Side-chain replacements in a minibinder against bacterial GDP-mannose pyrophosphatase

The target, GDP-mannose pyrophosphatase: MKYKSIEKVHQGKFISRYNIEYETVSGRGKTYEMISRNPNITNYDELRGGRVDAVVMILHDESNEQILLSREFRMATGEWVYNFPAGLIDSGEDAASAAERELREETGLKLTRIDEIWFESYSAVGFSNEKNIVIEGKAAGEIKPSDSEMEEIEAYWYTKAEIRALLKVARFAARTQAYCVLWSRE

The starting binder, 91 residues long: MSAEERRRLVEEVLARADLKESFFSSPEQKERLKEKMRRALLAIDGGDGEAVAFIDEAYRVGEEAGDLEIARELYRRFFKAKHELRRLARR

Structure prediction before any mutation:
């Protein structure tokens, strides 16, 4: 595929929809529909070079025996979904600061140790260029219910055996499902 | 804490668990699930066997009802109860 052009075709309050024109190896045109949080994509470098949108937190308890998951209602699917705690990175904020803030706001927990900051990755490459950074570490404290009307979130600690059982029937975000499958086998 | 104090807290948490009659096909099914929940909460600091037994029974309740959302609601109530028990025990 060879990039040819990009055109914004709709501007929403939070999401912009683009058509990207590509040329196939045989020279035929192909239009690809996608969405982005960036309302100002005008060229190939801006399509590829955008800022990281969100932080994702893969956190264990201090004894490294349990993993923290959120069960949250996701308006895009109409379902409650198990996921890692996550949130958008505010302007002027780095991933570690965003992780501490989001963890506190959603769960009341403290981020007590950062073990690794993963290189950035795409969250949904089939139709978006959204990027995330994963922060892997430890958290502690007392989990408190979120009081946000805009977010229905319940966070708890889960053991490997509990995760293996939940994976049989519970709804998971894809990254969370993949990680939990592998982590719970160890 | 003493075993008696643990049992008292477990019964308090279990009473608040909101195990709705509408989730179950019979009072007997409800009592079986409730007993597995009690055992899992009593064993909260032990191995995971009782927690898994509860999750498996909750799945069966949803399967028999033809509505796996019931199973997911029972999982939610269990993990909420587990959290509450730990919160009360920290006093």

The site combined a target helix carrying E162, A165, L166 and V169 with strands carrying R71, Y82, E154, Y156 and Y158. The binder met it with helices 3 and 4. Every structure and binding effect described here was predicted by computation, not measured. Each mutant was compared with its parent, the best design up to that point.

Y75W, in binder helix 4, left predicted binding about the same. Tryptophan kept tyrosine's contacts with target L166 and V169 and also reached A170, while binder L68 lost touch with target V169. The larger ring was not adopted.

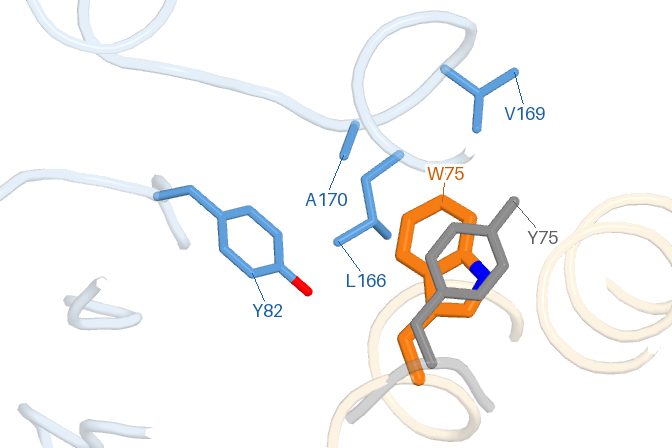
Y75W near target L166, V169 and A170, with the old side chain gray, the new one orange and target residues blue. Throughout, dashed lines are the polar contacts of just the one model drawn; a bond that most other predictions lack is treated as absent in the text.

R76K and F79Y together, both in helix 4, weakened the modelled interaction. Lysine lost arginine's salt bridge to target E154 but still held a positive charge near target R71. Tyrosine hydrogen-bonded to target E162 and gave up phenylalanine's packing against L166. Either replacement could have been responsible.

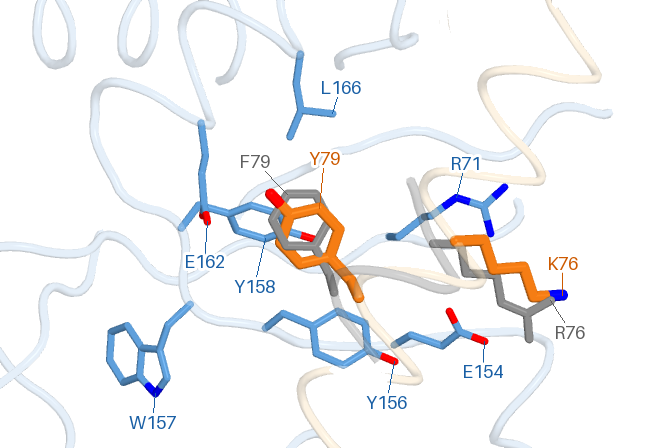
R76K and F79Y with target R71, E154, E162 and L166.

R72E, earlier in helix 4, made no appreciable difference to expected affinity. Arginine had hydrogen-bonded to the backbone of target V169, close to the like charge of R171. Glutamate instead paired with target R71 and touched W80. The gains and losses may have cancelled, and the parent stayed.

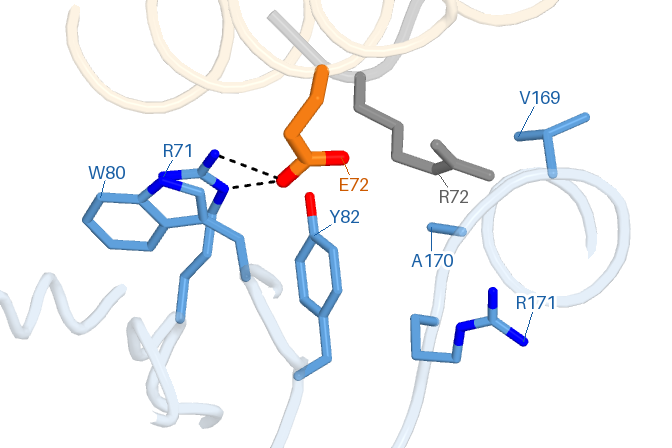
R72E among target R71, W80, V169 and R171.

R76N was predicted to boost binding and became the parent. Asparagine gave up the salt bridge to target E154, stayed against R71 and hydrogen-bonded to Y82. Removing a positive charge beside target R71, which lysine had not done, probably helped outweigh the lost ion pair.

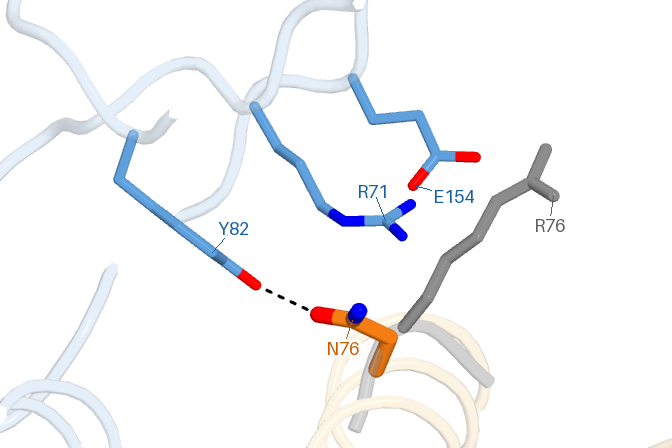
R76N beside target R71, Y82 and E154.

With Y75M and N76H, predicted binding was stronger, and both were carried forward. Flexible methionine lay against target L166 and V169, where the parent's tyrosine had touched A165 and V169. Histidine traded the hydrogen bond to target Y82 for bonds to R71 and E154, plausibly because its neutral ring can both accept and donate. Neither replacement was tested separately.

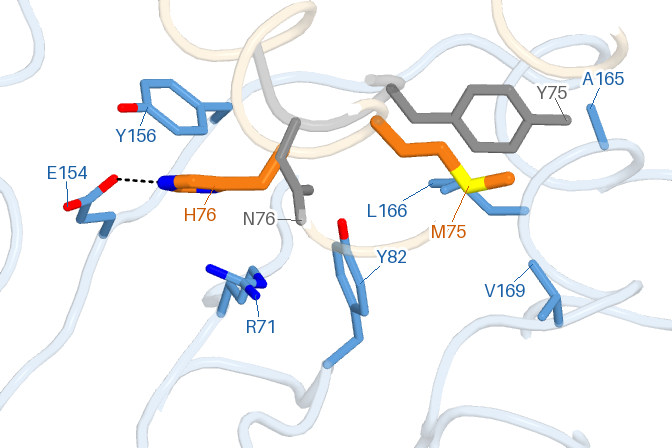
Y75M and N76H with target R71, E154, L166 and V169.

F79Y alone made the modelled interaction much weaker. Phenylalanine had rested against target Y158, E162 and L166. Tyrosine touched target Y156 and Y158 and hydrogen-bonded to E162, but again lost L166. This spot appeared to suit a nonpolar ring, with the new bond failing to repay the cost of accommodating a hydroxyl.

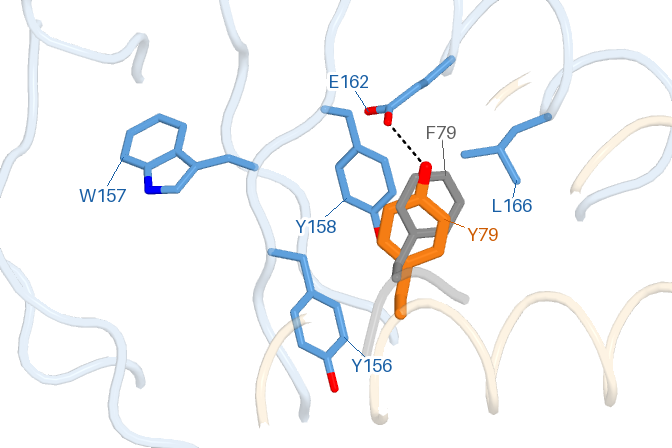
F79Y among target Y156, Y158, E162 and L166.

H83M, a turn further along helix 4, was expected to reduce affinity. Methionine touched target I143 and Y156 just as histidine had, so the local contacts did not explain the loss.

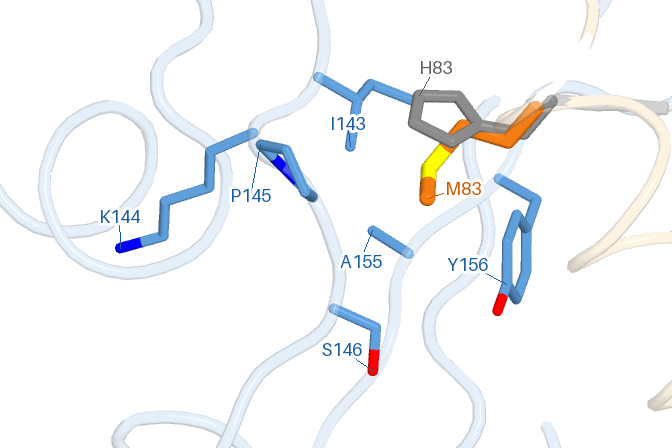
H83M beside target I143 and Y156.

Predicted binding was essentially unchanged by R90K, near the binder's C terminus. Arginine had only grazed target E142, and lysine found no lasting partner. The parent kept arginine.

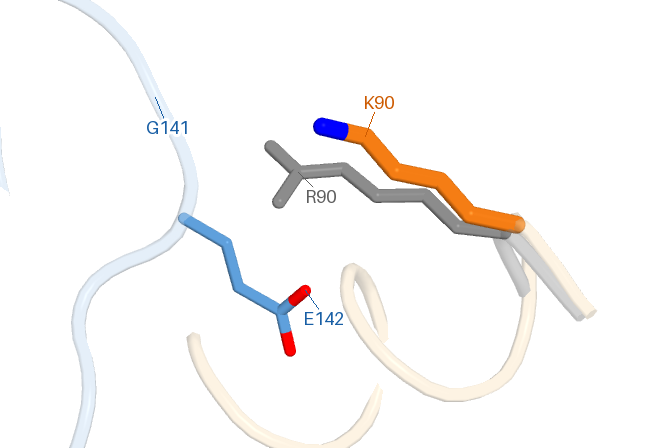
R90K near target G141 and E142.

R72E, now made in the parent carrying M75 and H76, was expected to enhance affinity and was kept. Glutamate again removed the positive charge near target R171 and formed a salt bridge with R71. This time it also hydrogen-bonded to target Y82 and lay against Y82, V169 and A170. Its changed neighbours probably allowed this fit, showing why a neutral replacement can deserve another try.

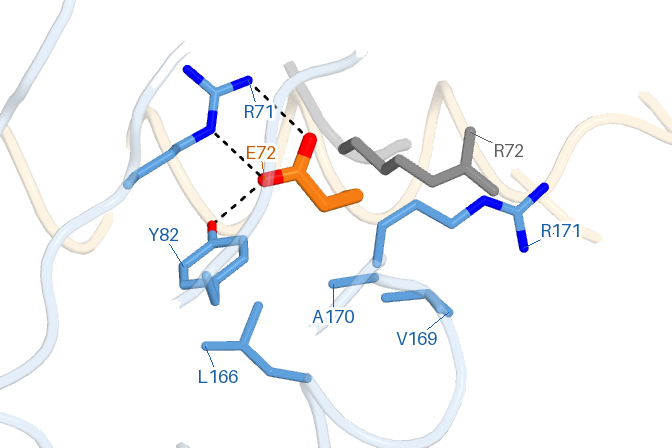
R72E with target R71, Y82, V169, A170 and R171.

F78Y, in helix 4, had little effect on the modelled interaction and was not retained. Both rings merely brushed target E162, apparently leaving the added hydroxyl little to do.

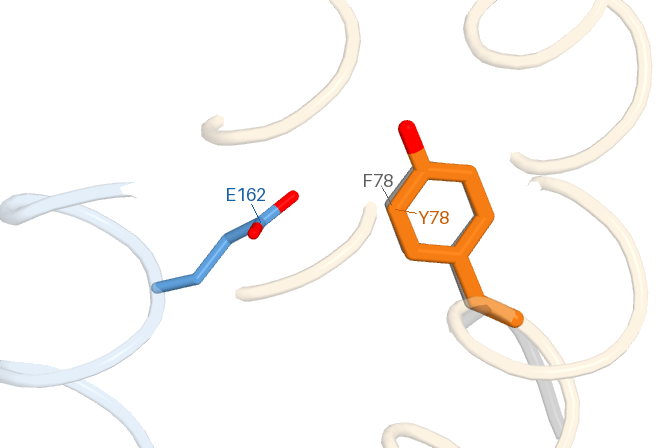
F78Y near target E162.

Combining Y59W in helix 3 with E72L was predicted to diminish binding sharply. Tryptophan kept the contact with target V169 and added K168. Leucine still touched target V169 and A170 but could not reproduce glutamate's bonds to R71 and Y82. That polar loss was a likely cause, although the tryptophan could not be ruled out.

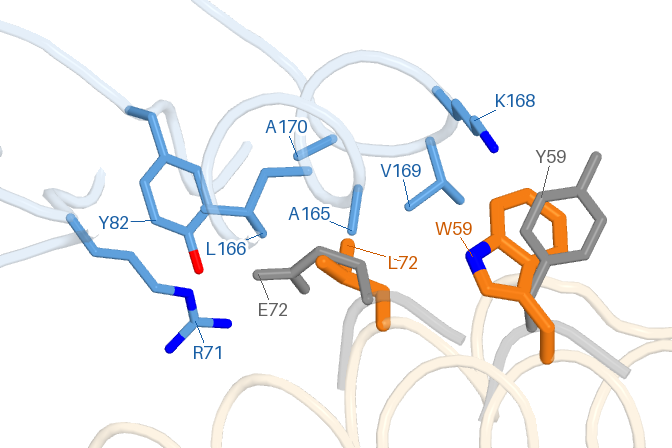
Y59W and E72L with target R71, Y82, K168 and V169.

Predicted binding was far weaker with H76E. Glutamate remained against target R71, but histidine's hydrogen bond to target E154 gave way to two neighbouring negative charges. Binder E73 also lost its salt bridge to target R71. Position 76 sat between opposite charges, so a side chain of either sign probably met repulsion.

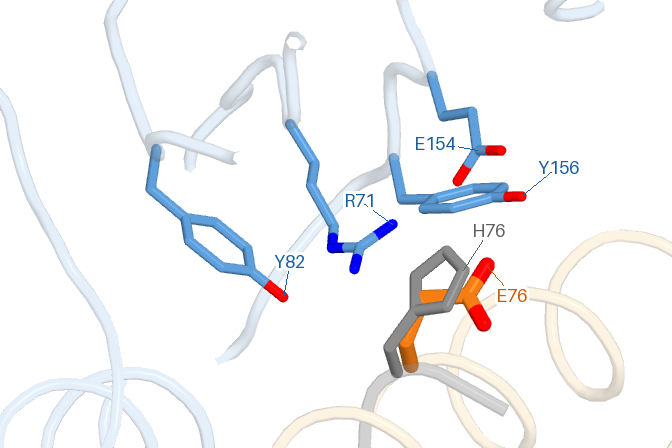
H76E beside target R71 and E154.

The modelled interaction got weaker with L68Y and M75V, both in helix 4. Leucine had packed against target V169, and methionine against A165 and V169, whereas tyrosine and the shorter valine only skimmed the surface. Poorer coverage of this hydrophobic patch was a plausible reason, though each replacement's share was unknown.

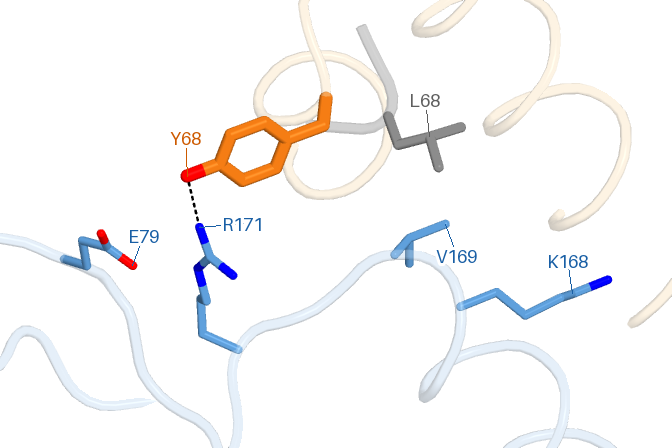
L68Y near target E79, K168, V169 and R171.

E72F was expected to reduce affinity greatly. The ring lay against target R71, W80, Y82 and A170, but the salt bridge and hydrogen bond were gone. Nonpolar packing seemed a poor substitute for satisfying these polar groups.

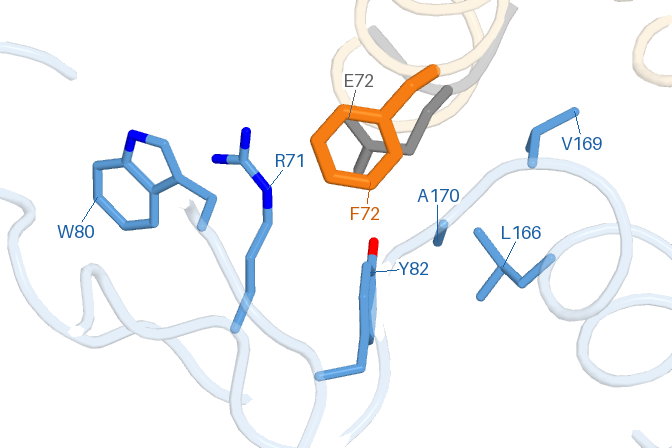
E72F among target R71, W80, Y82 and A170.

After E73Q, in helix 4, predicted binding held steady and the parent stayed. Glutamine lost the salt bridge to target R71 and made no stable contact in its place. That bridge appeared dispensable, perhaps because binder E72 already paired with the same arginine.

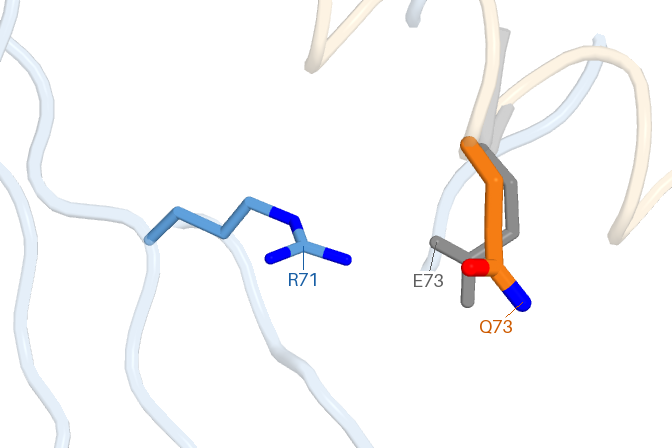
E73Q near target R71.

I55L, in helix 3, strengthened the modelled interaction and was carried forward. Leucine touched target E162 and A165, as isoleucine had. Elsewhere, binder D48, A71 and M75 gained contacts with target A161, V169 and L166, respectively. Moving the side chain's branch point may have let both binder helices settle more snugly.

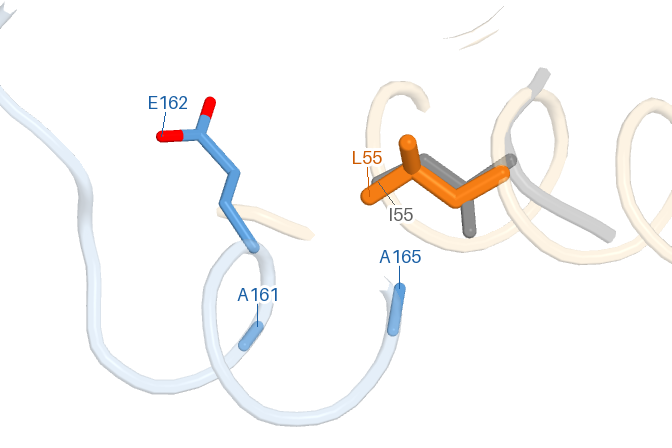
I55L beside target A161, E162 and A165.

R90K, repeated in this parent, left expected affinity where it was and was not kept. Once more, only a glancing contact with target E142 disappeared.

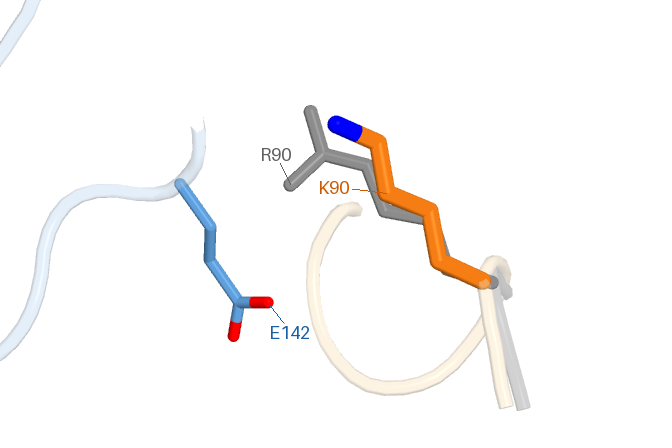
R90K near target E142.

E72Y was predicted to diminish binding. Tyrosine preserved the packing against target Y82, V169 and A170 and hydrogen-bonded to R71, but lost glutamate's salt bridge and its bond to Y82. Binder E73 also lost its pairing with target R71. The hydroxyl may explain why the setback was milder than with phenylalanine, although the parents differed.

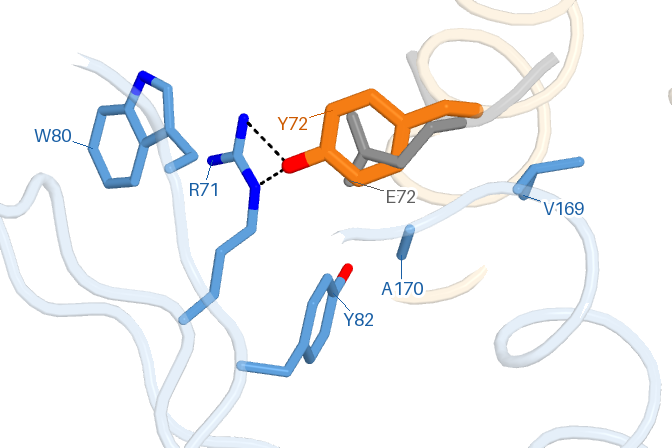
E72Y among target R71, Y82, V169 and A170.

The best design carried I55L, R72E, Y75M and R76H, and had a confidently modelled interface and much stronger predicted binding than the start: MSAEERRRLVEEVLARADLKESFFSSPEQKERLKEKMRRALLAIDGGDGEAVAFLDEAYRVGEEAGDLEIAEELMHRFFKAKHELRRLARR

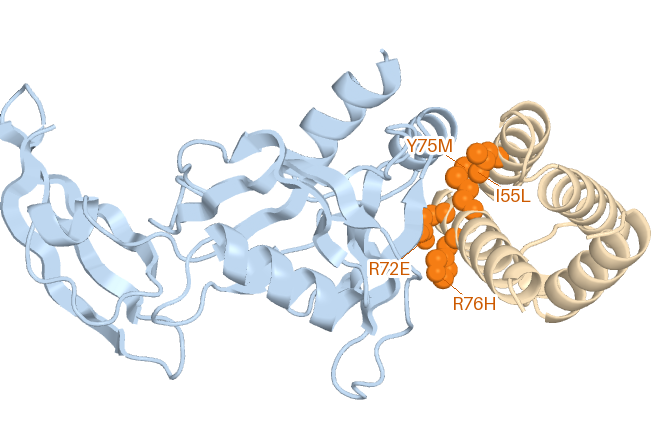
The whole final complex, with the target pale blue, the binder pale orange and side chains that differ from the start as orange spheres.

Against this target, the predictions favored a nonpolar patch beside carefully matched polar contacts. The patch used binder L55, M75 and F79, flanked by Y59 and L68, to cover target Y158, A165, L166 and V169. Leucine was preferred to isoleucine at binder position 55 and phenylalanine to tyrosine at 79, while methionine at 75 was supported only by paired replacements. On the polar side, the models favored glutamate at binder position 72 for target R71 and Y82, an uncharged hydrogen-bonding residue at 76 between target R71 and E154, and histidine over methionine at 83. They argued against a charge at binder position 76, a nonpolar or aromatic residue at 72, a hydroxyl at 79, and thinner packing around target V169. The conservative replacements tried at binder positions 73, 78 and 90 mattered little.